# Minibinder design against a DUF2442 domain-containing protein

The target was a DUF2442 domain-containing protein from Chromobacterium violaceum.

Target sequence: MEVSANELEAASSRMEMLQREYSTLRSVQYRSEEGVIVFILANDRELKFRPDDLQATYGATPEQLREIEISPSGLGVYFETLEEDVSLIGLLEGRRGSAKWMAEHPLAS

Starting binder: MDEKLAELISVVGTNLAYFRFLKKKGFDPKEVRKSYKKPIELFMKVEDALEKGELTEEKIEEYLDKIEKYDDTMIDELVFKYMQVLEAKKQ

Computed backbone of the complex, before any changes:
């Protein structure tokens, strides 16, 4: 498969459109008092998940959640110690992991 | 070739085509951001298995599950970053 100039332009344009469609990330941190990972968006919306709610952070210790990088687009999160990624768009769409993982790890009723 | 094998070949081939293109242009994704190292290594591992004919149905499904978290957003972000670098050089 060859990568054309049109494909490069299309890929870049898709990312720019996503950045306009979604509020990007301002900060991501683990709050030990609450035991949750907090994602704060540029529009001040907050998303909170326990580590065990997400495939990427399942079973993680607080120490493993300390080093977090927000991607250049502001739509991705990288947990450096765990070497795992989370998509902001995925979180907003209810994706906590792969479809198989989510079927095996339903949220508590 | 079944539908799952065809999907695996397509996803892996598409992603590696972009990675190799960018590396050839001096924009190596693995050196740009640490988070890209693992998915590139996975795609290369799957490509090697495909070339050697070493994939069972179970491994195909396993790899598809692992790849699911590395969607098109990753490639679009890399291309976006690359295009920004190109624009900066024109200035």
């Amino acid at each position: 498969m060859e990568v054309s100039a049109n494909e490069l332009e299309a890929a870049s344009s898709r990312m720019e459109m996503l950045q306009r469609e979604y509020s990007t990330l301002r900060s991501v941190q683990y709050r030990s008092e609450e035991g949750v990972i907090v994602f704060i968006l540029a529009n001040d919306r907050e998303l909170k998940f326990r580590p065990d709610d997400l495939q990427a952070t399942y079973g993680a210790t607080p120490e493993q959640l300390r080093e977090i990088e927000i991607s250049p687009s502001g739509l991705g999160v990288y947990f450096e110690t765990l070497e795992e990624d989370v998509s902001l768009i995925g979180l907003l769409e209810g994706r906590r992991g792969s479809a198989k993982w989510m079927a095996e790890h339903p949220l508590a009723s | 070739m079944d539908e799952k094998l065809a999907e695996l070949i397509s996803v892996v081939g598409t992603n590696l085509a972009y990675f190799r293109f960018l590396k050839k242009k001096g924009f190596d994704p693995k050196e740009v951001r640490k988070s890209y190292k693992k998915p590139i290594e996975l795609f290369m591992k799957v490509e090697d298995a495909l070339e050697k004919g070493e994939l069972t149905e179970e491994k195909i499904e396993e790899y598809l599950d692992k790849i699911e978290k590395y969607d098109d957003t990753m490639i679009d972000e890399l291309v976006f970053k690359y295009m920004q670098v190109l624009e900066a050089k024109k200035q």

All structures and effects here were predicted, and none came from measurement.

## 1. Val79Lys

Weaker binding to the target was computed for Val79Lys, so the starting design remained the incumbent. In the binder's fourth helix, Val79 had rested against the target's Leu8 and Ala11. The mutant could not be placed reliably, perhaps because a charged lysine suited this nonpolar patch poorly.

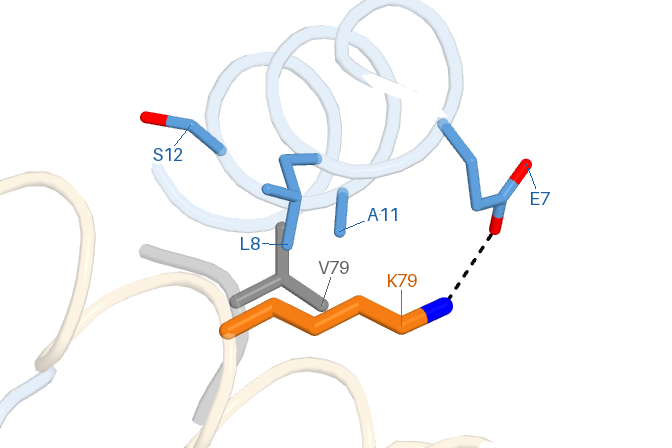
Val79Lys near the target's Glu7, Leu8, Ala11 and Ser12, with the old side chain gray, the new one orange and target residues blue. Here and below, any dashes link polar atoms that lie close in one sampled model; the text counts only contacts that most of the models share.

## 2. Phe80Trp

There was reason to expect that Phe80Trp made binding much stronger, and it was carried forward. Phe80, in the fourth helix, had lain against Met15, Glu16 and Gln19 of a target helix. Tryptophan kept these and added the target's Ser12, Pro72 and Ser73. Its larger ring probably helped by bridging that helix and the neighboring loop.

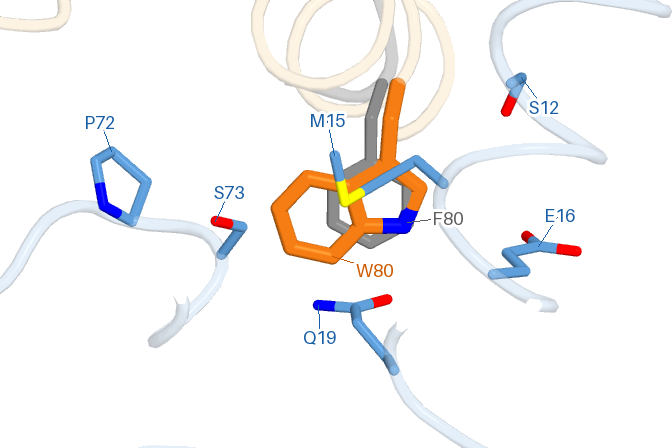
Phe80Trp with the target's Ser12, Met15, Glu16, Gln19, Pro72 and Ser73.

## 3. Glu68Ile and Trp80His

Glu68Ile with Trp80His was a probable impairment, and the incumbent stayed. Glu68, in the third helix, had touched the target's Ser98 and hydrogen-bonded to the Ala99 backbone, whereas isoleucine held no lasting contact. His80 hydrogen-bonded to the target's Ser12 and Gln19 but fell short of Pro72 and Ser73. Either loss could have mattered.

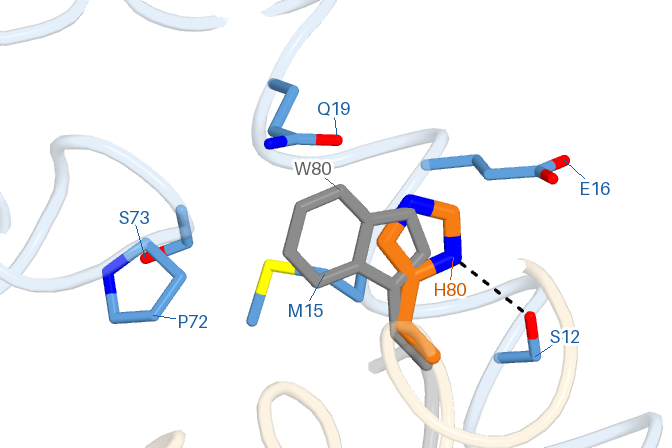
Trp80His with the target's Ser12, Met15, Glu16, Gln19, Pro72 and Ser73.

## 4. Asp76Glu and Glu77Gln

The model said Asp76Glu with Glu77Gln left the interface about as strong, and neither was kept. In the fourth helix, Glu76 preserved the salt bridge to the target's Arg14. Gln77 still hydrogen-bonded to the target's Ser71 and Ser73, losing the backbone bond to Ser73 but gaining contact with Met15. Hydrogen bonding may have mattered more than charge at 77.

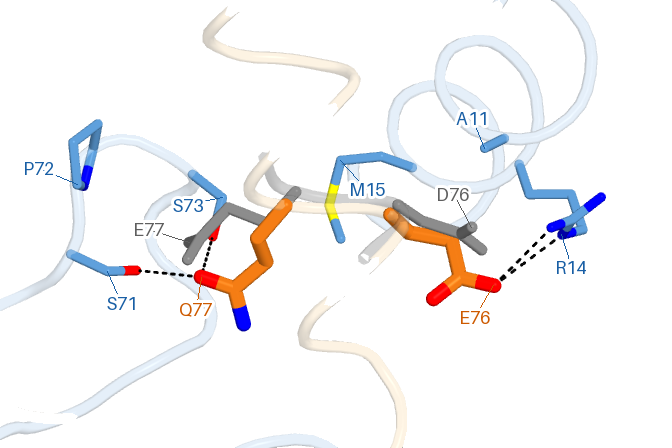
Asp76Glu and Glu77Gln with the target's Ala11, Arg14, Met15, Ser71, Pro72 and Ser73.

## 5. Asp65Tyr and Tyr82Asn

Much weaker binding was computed for Asp65Tyr with Tyr82Asn, and both were dropped. Position 65, in the third helix, traded contacts with the target's Ser98 and Lys100 for a hydrogen bond to Gln55. Tyr82, in the fourth helix, had only grazed the target's Leu8, and asparagine made no persistent contact. These modest changes did not readily explain so large a decline.

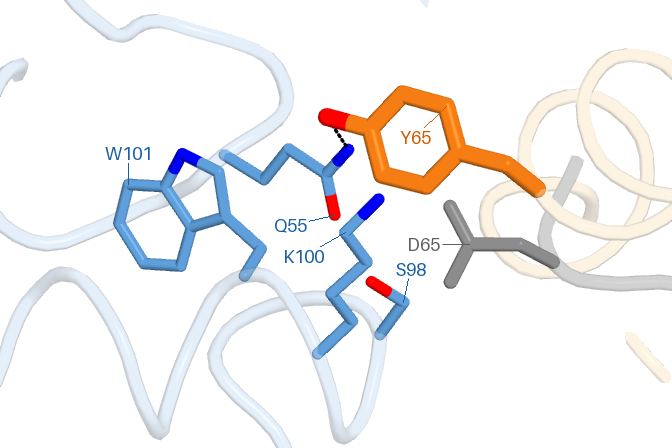
Asp65Tyr with the target's Gln55, Ser98, Lys100 and Trp101.

## 6. Thr73Ser and Trp80Tyr

Thr73Ser with Trp80Tyr was expected to make binding much weaker, so the incumbent stood. In a binder loop, Thr73 had touched the target's Leu18, while serine, a methyl group smaller, only brushed Met15. Tyr80 hydrogen-bonded to the target's Gln19 but lost Ser12. Both smaller side chains may have loosened the fit.

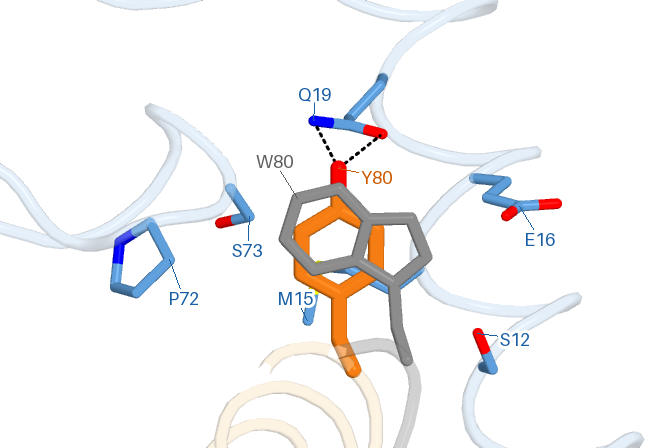
Trp80Tyr with the target's Ser12, Met15, Glu16, Gln19, Pro72 and Ser73.

## 7. Lys69Arg and Met83Phe

Lys69Arg with Met83Phe was a probable improvement and became the incumbent. Arg69, in the third helix, kept the salt bridge to the target's Glu84 and also reached Gln55. In the fourth helix, Met83 had touched only the target's Ser12, whereas phenylalanine covered Leu8 and Glu9 too. Both broadened the interface, so neither could take sole credit.

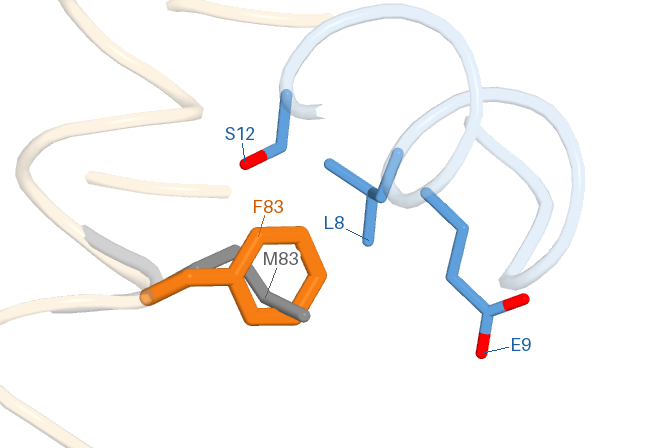
Met83Phe with the target's Leu8, Glu9 and Ser12.

## 8. Glu68Phe and Phe83His

According to the model, Glu68Phe with Phe83His weakened the interface, and the pair was discarded. Phe68 gave up the contacts with the target's Ser98 and Ala99. His83 gained a hydrogen bond to the target's Ser12 but lost Glu9, and its polar ring may have been a poorer partner for Leu8.

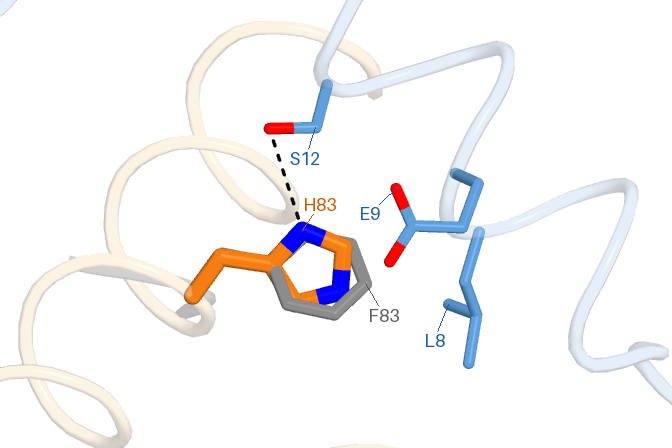
Phe83His with the target's Leu8, Glu9 and Ser12.

## 9. Asp71Arg

Weaker binding was computed for Asp71Arg, which was not kept. Asp71, in a binder loop, had touched the target's Ser87 and sat near the like-charged Asp85. Reversing the charge might have seemed helpful, but arginine found no stable partner. The binder's Ser35 and Arg69 also lost packing against the target's Asp85 and Gln55, respectively.

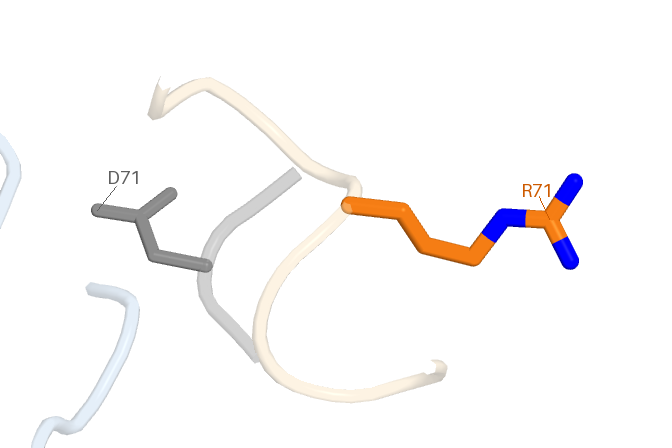
Asp71Arg, with the old binder laid onto the new pose and no target residue close enough to draw.

## 10. Tyr18Phe and Trp80Phe

There was reason to expect far weaker binding from Tyr18Phe with Trp80Phe, and the incumbent stayed. Phe18, in the first helix, kept the target's Val3 and Leu8 and added Glu7. Phe80 lost the target's Ser12, Pro72 and Ser73. This reversed step 2 and was the likelier cause, although the missing hydroxyl at 18 may have contributed.

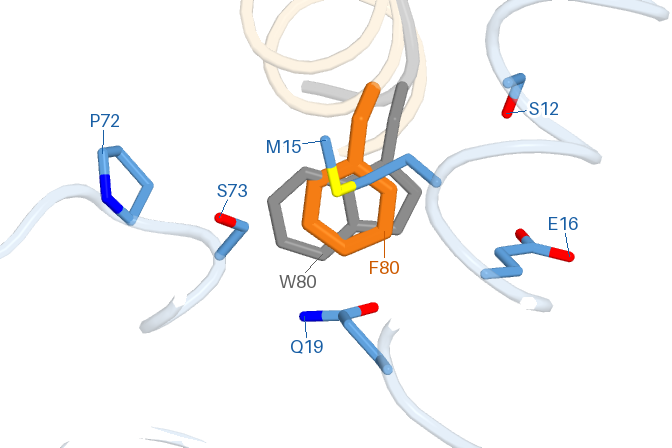
Trp80Phe with the target's Ser12, Met15, Glu16, Gln19, Pro72 and Ser73.

## 11. Phe83Trp

Phe83Trp was a probable impairment, so phenylalanine was retained. Tryptophan touched the same target residues, Leu8, Glu9 and Ser12, leaving the decline unexplained by contacts. Unlike at position 80, the larger ring reached no new partners.

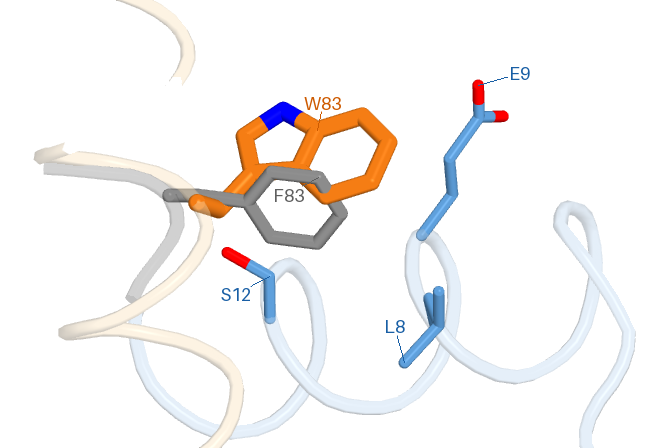
Phe83Trp with the target's Leu8, Glu9 and Ser12.

## 12. Asp65Tyr and Glu68Asp

The model said Asp65Tyr with Glu68Asp left the interface's strength roughly intact, and the incumbent stood. Tyr65 again exchanged the target's Ser98 for Gln55, while the shorter Asp68 lost Ser98 and Ala99. Those contacts therefore seemed dispensable here. This cast suspicion on the partner mutations in steps 3, 5 and 8, particularly Tyr82Asn, though none was isolated.

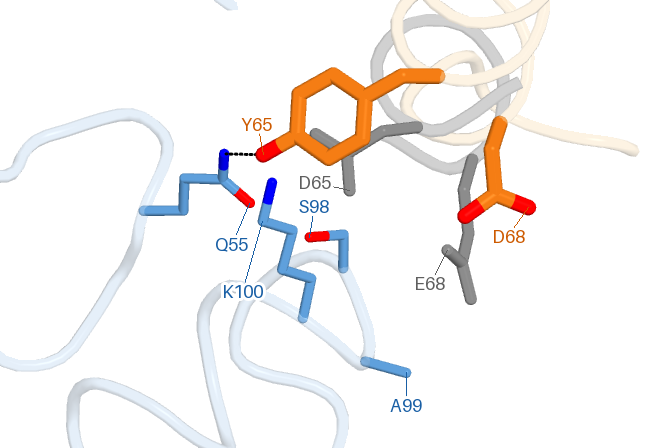
Asp65Tyr and Glu68Asp with the target's Gln55, Ser98, Ala99 and Lys100.

## 13. Ala17Leu and Val32His

Essentially unaltered binding was computed for Ala17Leu with Val32His, and neither was adopted. Leu17, in the first helix, extended its contact from the target's Met1 to Glu2 and Val3. In a binder loop, His32 lost valine's faint contact with the target's Pro72. Covering more of a possibly mobile chain end may have been worth little, or the mutations may have offset each other.

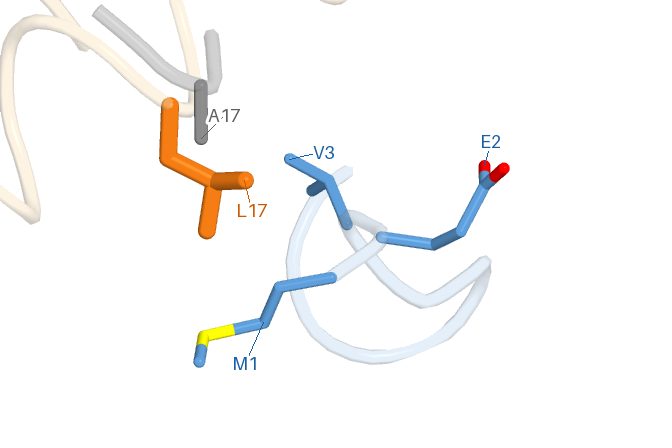
Ala17Leu with the target's Met1, Glu2 and Val3.

## 14. Glu68Gln and Glu77Tyr

Glu68Gln with Glu77Tyr was expected to make binding much weaker and was dropped. The model found no dependable arrangement for the complex. Since position 68 had lost its contacts harmlessly in step 12, suspicion fell on the bulky Tyr77, which may have disrupted the hydrogen bonds to the target's Ser71 and Ser73.

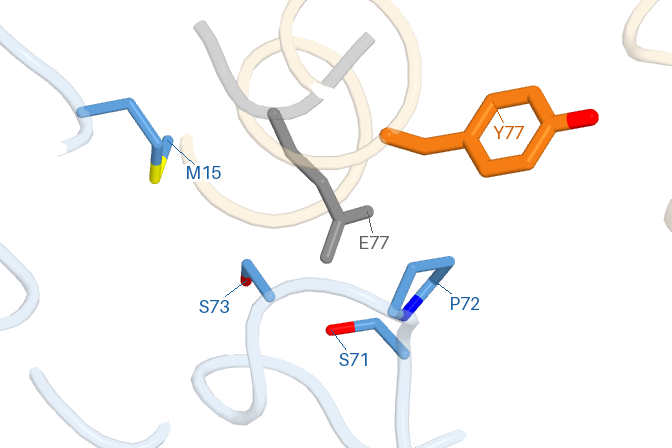
Glu77Tyr with the target's Met15, Ser71, Pro72 and Ser73.

## 15. Phe21Val and Lys38Tyr

Phe21Val with Lys38Tyr was a probable improvement, and both were carried forward. In the first helix, Val21 touched the target's Val3 and Leu8, where phenylalanine had touched only Leu8. In the second helix, Tyr38 lay against the target's Glu83 and hydrogen-bonded to it, replacing lysine's salt bridge and backbone bond. A closer fit at either site could have explained the gain.

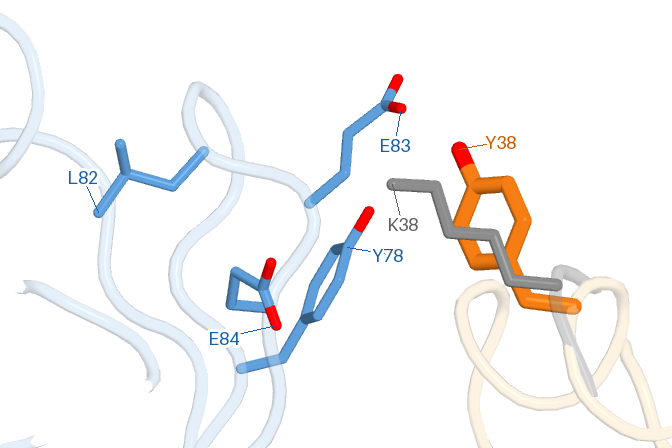
Lys38Tyr with the target's Tyr78, Leu82, Glu83 and Glu84.

## 16. Tyr18Phe and Tyr38Phe

The model said Tyr18Phe with Tyr38Phe greatly weakened the interface, and both tyrosines stayed. The binder's placement became uncertain, so new contacts could not be read. Phe38 lacked a hydroxyl to offer the target's Glu83, a plausible cost. However, Tyr18Phe had also featured in the large decline of step 10, so either hydroxyl could have mattered.

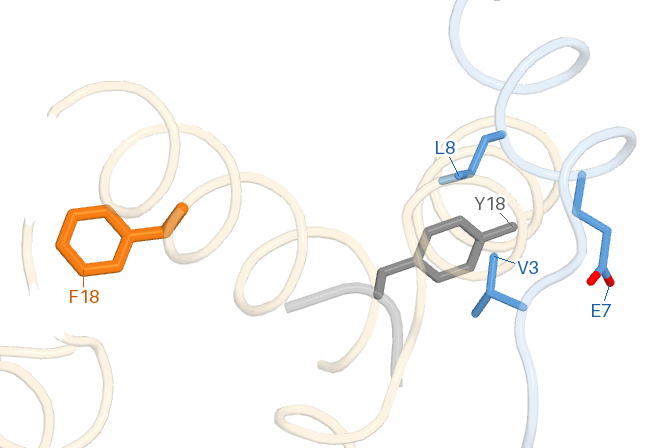
Tyr18Phe, laid onto the earlier design's pose, with the target's Val3, Glu7 and Leu8.

## 17. Arg69Lys and Trp80Phe

Much weaker binding was computed for Arg69Lys with Trp80Phe, and the incumbent held. Lys69 kept the salt bridge to the target's Glu84 but lost Gln55. Phe80 reached the target's Pro72 and Ser73 this time, though not Ser12. Together with step 2, this suggested that tryptophan's overall bulk mattered beyond simply touching the loop.

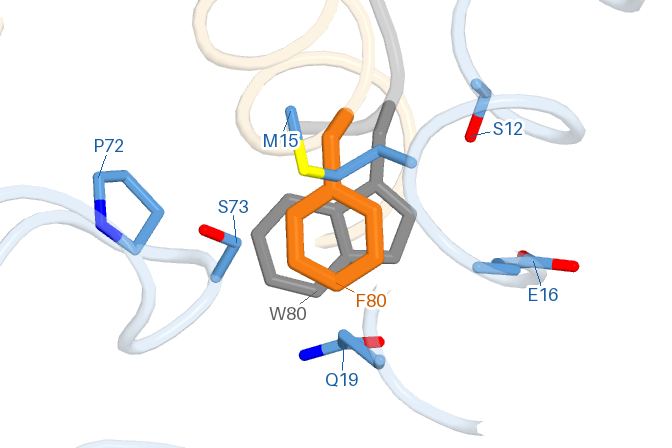
Trp80Phe with the target's Ser12, Met15, Glu16, Gln19, Pro72 and Ser73.

## 18. Glu77Arg and Phe83Tyr

There was reason to expect that Glu77Arg with Phe83Tyr made binding far weaker, and neither was kept. No trustworthy complex emerged. Arginine's side chain donates hydrogen bonds and probably could not replace glutamate as an acceptor for the target's Ser71 and Ser73. Tyrosine's added hydroxyl may also have fitted poorly near the target's Leu8.

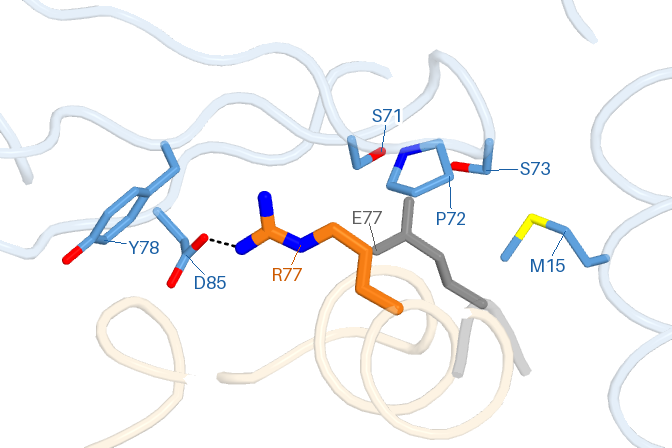
Glu77Arg with the target's Met15, Ser71, Pro72, Ser73, Tyr78 and Asp85.

## The resulting design

The best design came from step 15 and carried Phe21Val, Lys38Tyr, Lys69Arg, Phe80Trp and Met83Phe. It was predicted to bind far better than the start, with a confidently modelled interface.

Final binder: MDEKLAELISVVGTNLAYFRVLKKKGFDPKEVRKSYKYPIELFMKVEDALEKGELTEEKIEEYLDKIERYDDTMIDELVWKYFQVLEAKKQ

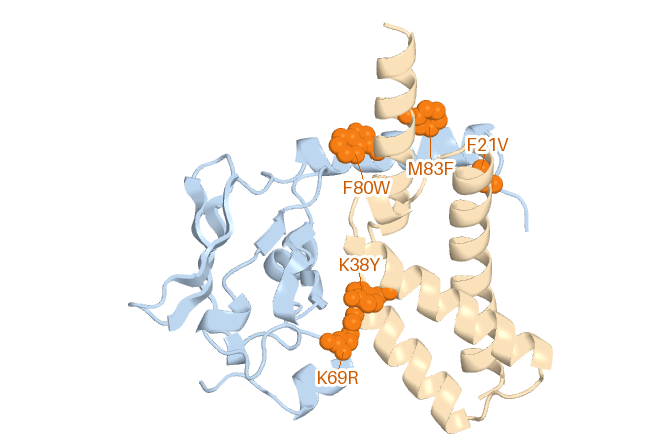
The whole final complex, with the target pale blue, the binder pale orange and side chains that differ from the start as orange spheres.

## What the target wanted from a binder

The predictions favored an interface centered on the binder's fourth helix. Tryptophan at 80, spanning the target's Ser12 to Gln19 stretch and its Pro72 loop, had the clearest support. Nearby, they favored nonpolar Val79 against the target's Leu8 and Ala11, and Phe83 over Leu8, Glu9 and Ser12. An acid at 76 paired with the target's Arg14, while glutamate or glutamine at 77 served Ser71 and Ser73.

Further out, they favored the binder's Tyr18 and Val21 against the target's Val3 and Leu8, Tyr38 at Glu83, and Arg69 at Glu84 and Gln55, although these were varied only in pairs. Positions 17, 32, 65 and 68 appeared more tolerant.

The clearest things to avoid, on these predictions, were smaller rings at 80, lysine at 79, arginine at 71 and tryptophan at 83. Paired mutations also argued against tyrosine or arginine at 77, polar rings at 83, serine at 73, asparagine at 82, and removing the hydroxyls at 18 and 38.